# A nanobody against a phosphopantetheine-binding protein

The starting design is a nanobody that rests all three of its CDR loops on a largely helical face of a phosphopantetheine-binding protein from Actinomycetes. All structures and binding outcomes here come from computation, not experiment.

Target sequence: MTNTEAALTQAHTRVVGTLSEMIRRDVGALSADKRIVDDLGLDSTSILELLMKLEDEFGVEFDPDTFEPRHFETIGTLTEYVAGQAEEQD

Starting nanobody: EVQLVESGGGVVQPGGSLRLSCAASGFVFMLYMMYWYRQAAGIERELIASITIDGDTAYVDSVKGRFTISRDNSENTMYLQMNSLRAEDTGLYYCAKSKVPGPGDLIPSSSDLYWGQGTLVTVSS

Predicted structure:
């Protein structure tokens, strides 16, 4: 496992943990391919709440100008965004 | 890049109807407040309708009951259904989005908005 793969795996675990607590679902049901809106049923307000909780978890501040539609498609693409932001601000 | 592309404008007789669309791209549409404005010749743009990230709506009195704002987050598109059109509804109709995500003002400052190019609506006999 490369350093980048290890960082993504750690970020995934933290994103899933944050999601699990927020929506009260088992971490085993929160695989990377789950669609945030269509599979998990999150609405706009819940997604904003999730972003705030992820900021606290990773100790970063997300810039909305960096948001792209793909970042909010699945848990996996959200993880990629969050991991990238944490790396840039570290 | 952020793009807001209005369509559906045209010439219609008084009492007629038009449906405007605003196709959005380059941002996460569902997270932003959206608005319709209009501008008649020689007048400042005026807010006519607002829609929140949760789909709640607000209208100015002059269009209430005649116009309906809506959004389809899965299609990244906002709509304005205009019924019972009057000559005073003639003008350029602009789609606008808030610059920041989240719940925002129903009556925003124009400096807090990103604007589309406008679509012309002409109501005449």
């Amino acid at each position: 496992m490369t350093n980048t793969e290890a960082a993504l795996t750690q970020a995934h675990t933290r994103v899933v943990g944050t999601l699990s607590e927020m929506i009260r679902r088992d971490v085993g049901a929160l695989s990377a391919d789950k669609r945030i809106v269509d599979d998990l049923g999150l609405d706009s307000t819940s997604i904003l709440e999730l972003l705030m909780k992820l900021e606290d978890e990773f100790g970063v501040e997300f810039d909305p100008d960096t948001f792209e539609p793909r970042h909010f498609e699945t848990i996996g693409t959200l993880t990629e965004y969050v991991a990238g932001q944490a790396e840039e601000q570290d | 890049e952020v793009q807001l592309v209005e369509s559906g404008g045209g010439v219609v007789q008084p009492g007629g109807s038009l449906r405007l669309s605003c196709a959005a791209s380059g941002f996460v549409f569902m997270l932003y407040m959206m608005y319709w404005y209009r501008q008649a010749a020689g007048i400042e743009r005026e807010l006519i309708a607002s829609i929140t990230i949760d789909g709640d709506t607000a209208y100015v009195d002059s269009v209430k009951g005649r116009f309906t704002i809506s959004r389809d987050n899965s299609e990244n598109t906002m709509y304005l259904q205009m019924n019972s059109l009057r000559a005073e509804d003639t003008g350029l109709y602009y789609c606008a989005k808030s610059k920041v995500p989240g719940p925002g003002d129903l009556i925003p400052s124009s400096s807090d908005l990103y604007w589309g190019q406008g679509t012309l609506v002409t109501v005449s006999s």

Residues are numbered sequentially along each chain, not by an antibody scheme. In CDR1, Val28 lies against target Phe67, Glu68 and Phe72. Binder Met30 meets target Val37, Ser44 and Ile47, with a backbone hydrogen bond to Ser44, and binder Leu31 covers target Ser44, Ile47, Leu48 and Phe72. In CDR2, Ile53 touches target Ser44, and Asp54 hydrogen-bonds to target Thr45. In CDR3, Pro101 rests on target Pro64.

Each step makes substitutions in the parent, the best nanobody so far.

## The three loops at the interface

Step 1 changes valine 28 to alanine and aspartate 54 to glutamate, and computed binding goes down. Alanine keeps target Phe72 but no longer reaches Phe67 or Glu68. Glutamate, like aspartate, bonds to target Thr45 near the negative Asp43, so the lost packing is the likelier cause.

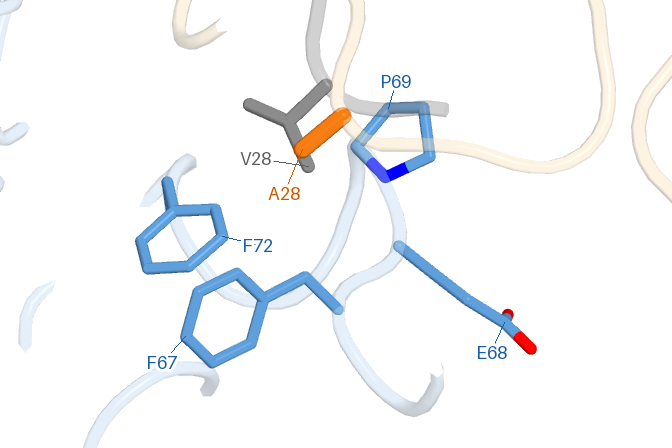
Valine 28 to alanine, with the old side chain gray, the new one orange, and target Phe67, Glu68, Pro69 and Phe72 blue. Dashes in these pictures mark polar contacts in a single prediction; only those that persist from model to model count as bonds in the text.

Step 2, alanine 58 to asparagine with proline 101 to leucine, is predicted to boost binding. Where proline meets only target Pro64, leucine also reaches Leu48 and Phe67. Position 58 makes no lasting contact either way, so this wider hydrophobic cover probably explains the gain. Both substitutions are carried forward.

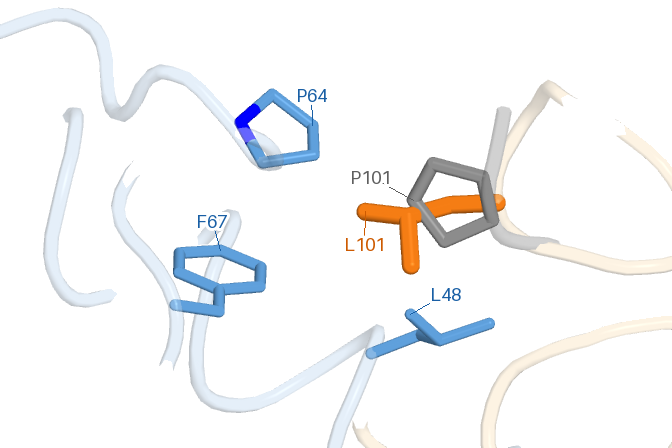
Proline 101 to leucine, beside target Leu48, Pro64 and Phe67.

Step 3 takes leucine 31 to histidine and isoleucine 53 to valine, for a large predicted loss. The variant has no reliable placement on the target. Polar histidine may suit the patch of target Ile47, Leu48 and Phe72 poorly, while valine offers target Ser44 less surface.

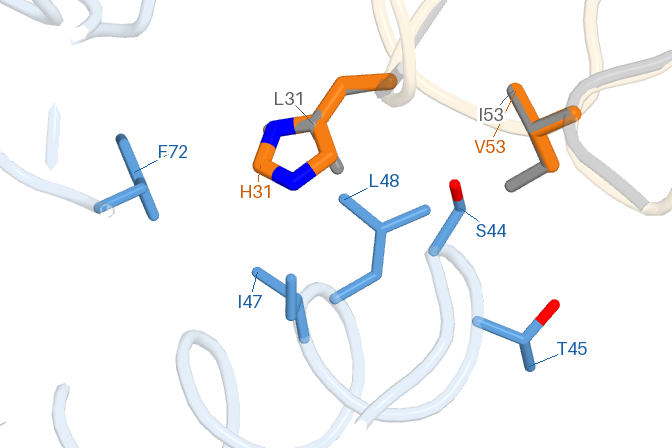
Leucine 31 to histidine and isoleucine 53 to valine, laid onto the parent's pose, with target Ser44, Thr45, Ile47, Leu48 and Phe72.

In step 4, aspartate 54 to glutamate and glycine 55 to aspartate are expected to enhance affinity. Glu54 keeps the bond to target Thr45 and is now clear of target Asp43, while position 55 has no stable contact. Reduced repulsion is plausible, but glutamate stays near Asp43 in step 1, so any relief seems to depend on its surroundings. Both substitutions join the parent.

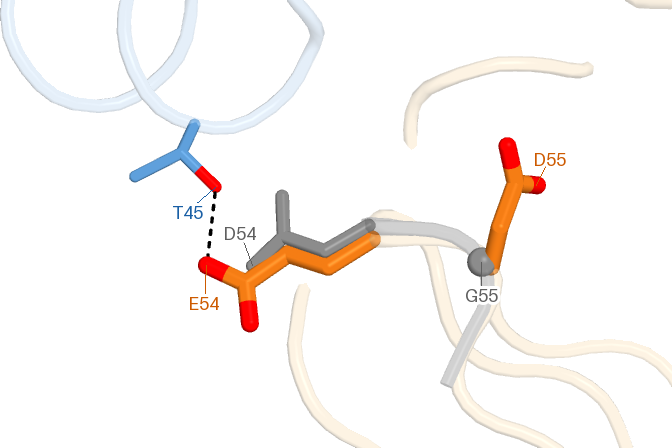
Aspartate 54 to glutamate and glycine 55 to aspartate, with target Thr45.

## CDR1, CDR3 and the surface around target Pro64

Step 5 changes phenylalanine 27 to histidine and leucine 101 to tryptophan, and the modelled interaction gets much weaker. No dependable pose emerges. The parent's Phe27 only grazes target Pro69, whereas Leu101 sits among target Leu48, Pro64 and Phe67, where tryptophan may be too bulky.

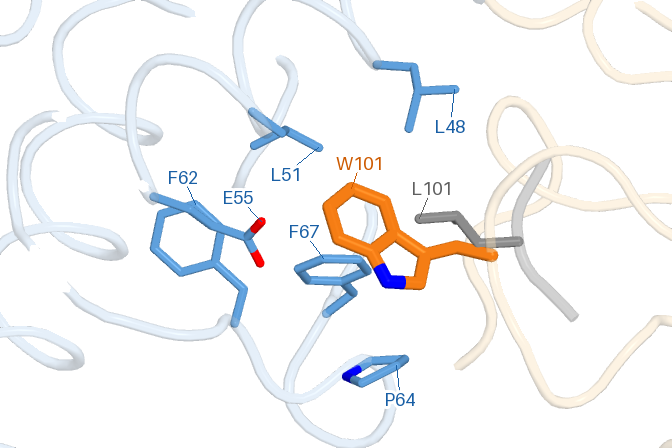
Leucine 101 to tryptophan, with target Leu48, Leu51, Glu55, Phe62, Pro64 and Phe67.

Step 6, aspartate 105 to asparagine with serine 110 to proline, leaves computed binding about the same. Neither CDR3 position engages the target consistently before or after, and the parent is retained.

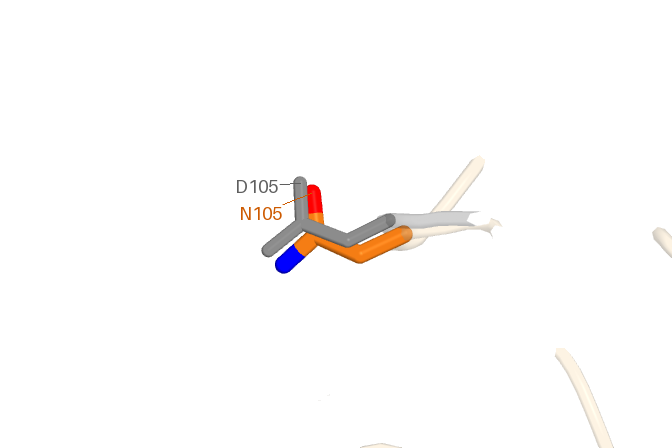
Aspartate 105 to asparagine, with no target residue near enough to draw.

Step 7 pairs valine 28 to threonine with leucine 31 to phenylalanine and is expected to reduce affinity sharply. The pose becomes uncertain. Threonine would bring a hydroxyl against target Phe67 and Phe72, and a rigid ring may not fit leucine's place beside target Ile47 and Leu48.

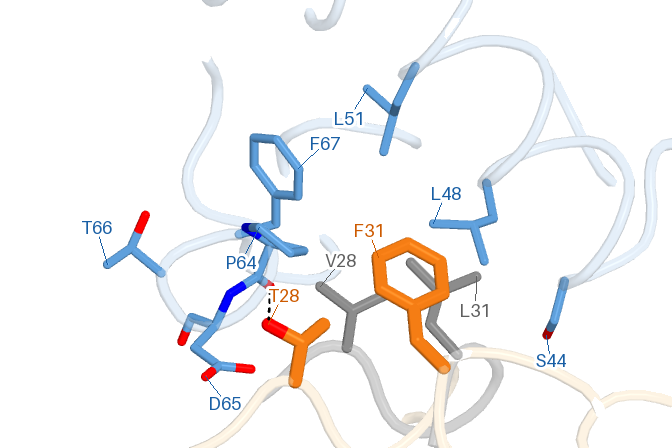
Leucine 31 to phenylalanine and valine 28 to threonine, with target Ser44, Leu48, Leu51, Pro64, Asp65, Thr66 and Phe67.

In step 8, isoleucine 53 to methionine and leucine 101 to tyrosine bring a large predicted loss. The variant cannot be placed with confidence. As in step 5, an aromatic ring may crowd the site at target Pro64, though replacing the branched side chain on target Ser44 could also matter.

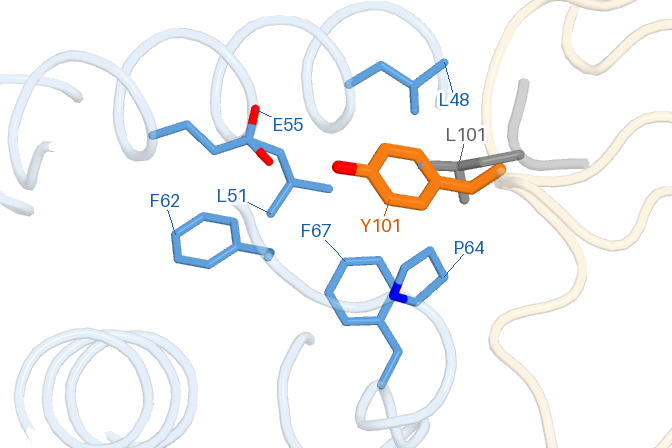
Leucine 101 to tyrosine, with target Leu48, Leu51, Glu55, Phe62, Pro64 and Phe67.

Step 9 takes phenylalanine 27 to valine and tyrosine 32 to aspartate, and computed binding falls steeply. The original rings merely brush target Pro69 and Pro64, respectively, which hardly explains why the variant lacks a trustworthy pose. They may instead support the shape of CDR1.

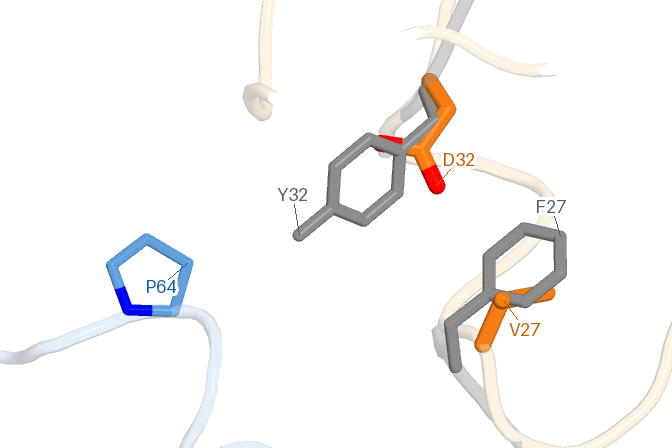
Phenylalanine 27 to valine and tyrosine 32 to aspartate, laid onto the parent's pose, with target Pro64.

Step 10, phenylalanine 27 to methionine with leucine 101 to histidine, is predicted to diminish binding greatly. The binding geometry is unresolved. Histidine is probably a poor partner for the nonpolar target Leu48, Pro64 and Phe67, but the loss of the binder's Phe27 again prevents a clean attribution.

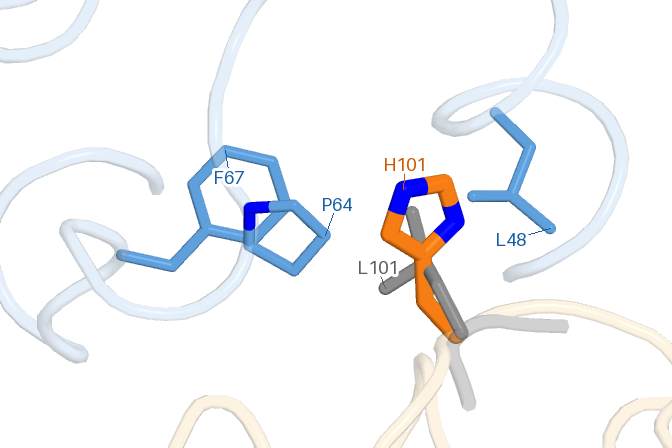
Leucine 101 to histidine, with target Leu48, Pro64 and Phe67.

## The flanks at target Phe72 and Asp43

Step 11 changes valine 28 to alanine and glutamate 54 to arginine, and the modelled interaction becomes far weaker. No clear pose remains. Alanine probably gives up packing on target Phe67, as in step 1. Arginine might seem a match for target Asp43, yet it may be unable to preserve the bond to Thr45.

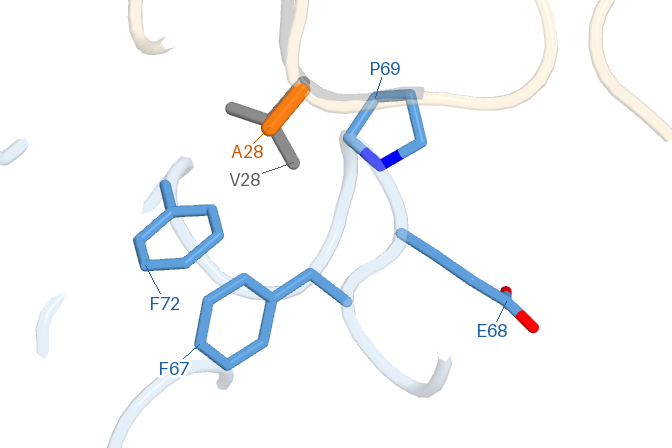
Valine 28 to alanine, with target Phe67, Glu68, Pro69 and Phe72.

## Along CDR3

In step 12, proline 103 to glutamine and serine 110 to proline give a predicted gain. Contacts do not explain it, since neither position holds onto the target before or after. Relocating a proline may alter the loop's preferred shape, although Pro110 brings no evident benefit alongside Asn105 in step 6. Gln103 and Pro110 both pass into the parent.

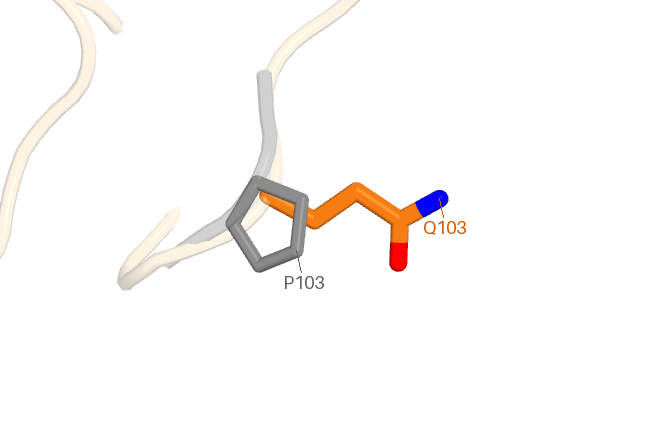
Proline 103 to glutamine, with no target residue near enough to draw.

Step 13 takes leucine 101 to isoleucine and glycine 102 to methionine, and computed binding goes down sharply. Isoleucine still meets target Leu48, Pro64 and Phe67, and only glycine's faint touch on Leu48 disappears. So small a contact change suggests another cause, perhaps a need for glycine's flexibility or for leucine's exact shape.

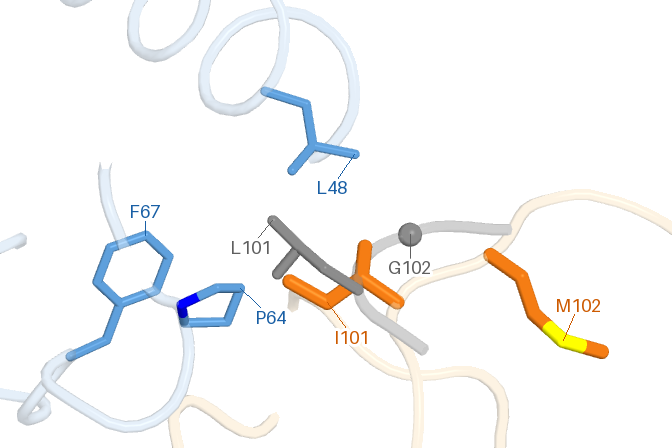
Leucine 101 to isoleucine and glycine 102 to methionine, with target Leu48, Pro64 and Phe67.

## CDR2 and its neighbouring loops

Step 14, methionine 30 to isoleucine with glutamate 54 to tyrosine, is expected to reduce affinity greatly. The variant's position on the target is doubtful. Branched isoleucine may not follow methionine's path across target Val37, Ser44 and Ile47, and tyrosine removes the carboxylate near target Thr45.

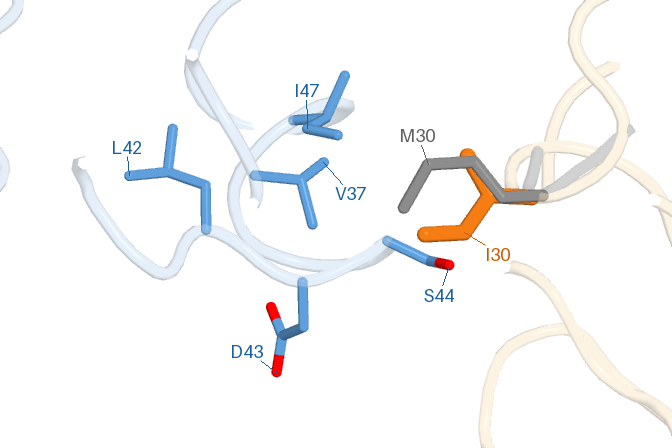
Methionine 30 to isoleucine, with target Val37, Leu42, Asp43, Ser44 and Ile47.

Step 15 changes tyrosine 32 to lysine and glutamate 54 to lysine, with a large predicted loss. No convincing pose is found. Losing the ring near target Pro64 or the bond to target Thr45 could be responsible. As in step 11, positive charge at position 54 shows no sign of helping.

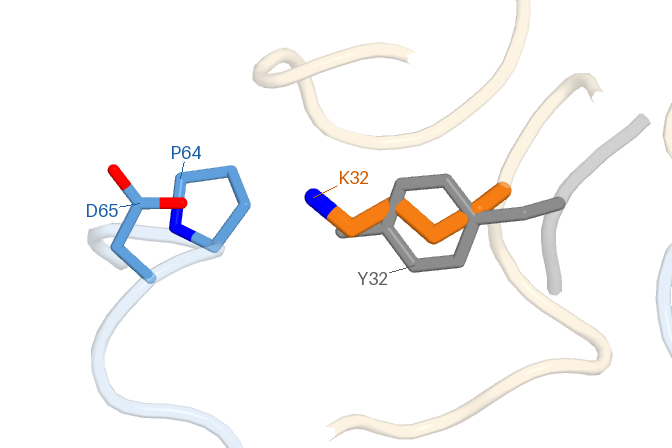
Tyrosine 32 to lysine, with target Pro64 and Asp65.

In step 16, valine 28 to isoleucine and isoleucine 53 to valine make the modelled interaction much weaker. One side chain gains a carbon by target Phe67 and Phe72, and the other loses one by target Ser44. Even this modest exchange leaves the pose uncertain, suggesting a close fit at one or both sites.

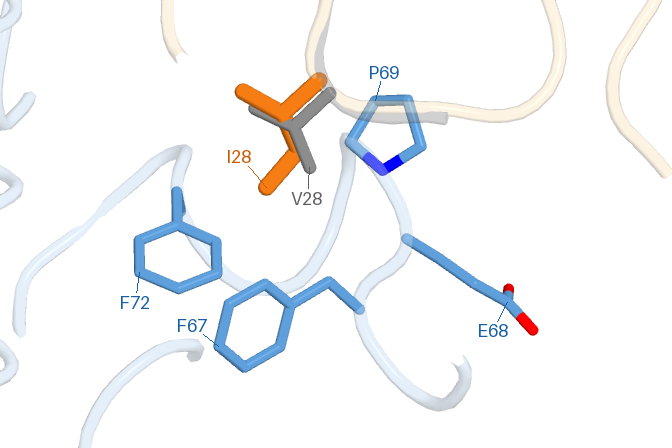
Valine 28 to isoleucine, with target Phe67, Glu68, Pro69 and Phe72.

Step 17, isoleucine 53 to threonine with leucine 101 to valine, is predicted to diminish binding severely. The variant has no dependable placement. Valine may be too short to span target Leu48, Pro64 and Phe67, and threonine presents less nonpolar surface to target Ser44.

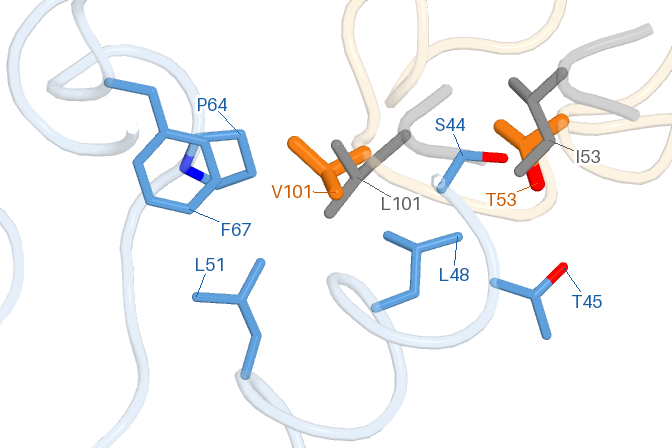
Leucine 101 to valine and isoleucine 53 to threonine, with target Ser44, Thr45, Leu48, Leu51, Pro64 and Phe67.

## The interface as a whole

The best design is the parent formed in step 12, with predicted binding far stronger than at the start. It carries Asn58 and Leu101 from step 2, Glu54 and Asp55 from step 4, and Gln103 and Pro110 from step 12.

Final nanobody: EVQLVESGGGVVQPGGSLRLSCAASGFVFMLYMMYWYRQAAGIERELIASITIEDDTNYVDSVKGRFTISRDNSENTMYLQMNSLRAEDTGLYYCAKSKVLGQGDLIPSPSDLYWGQGTLVTVSS

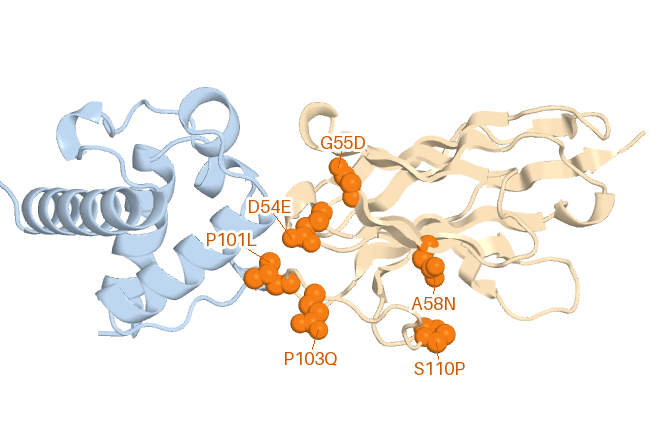
The final complex, with the target pale blue, the binder pale orange, and side chains that differ from the start as orange spheres.

The predictions favor aliphatic side chains of closely matched size on this mostly hydrophobic face. In CDR1, that means valine at 28 against target Phe67 and Phe72, flexible methionine at 30 across target Val37, Ser44 and Ile47, and leucine at 31 against target Ile47, Leu48 and Phe72. In CDR2, they favor isoleucine at 53 on target Ser44 and an acidic partner for target Thr45 at 54, best as glutamate alongside Asp55. In CDR3, leucine at 101 bridges target Leu48, Pro64 and Phe67.

They disfavor designs with aromatic or beta-branched residues at binder position 101, basic or aromatic residues at 54, or altered size, shape or polarity at 28, 30, 31 and 53. Designs that replace the binder's Phe27, Tyr32 or Gly102 also fare poorly, despite how little those residues touch the target. Because every substitution is tested with a partner, these preferences for single positions remain inferences.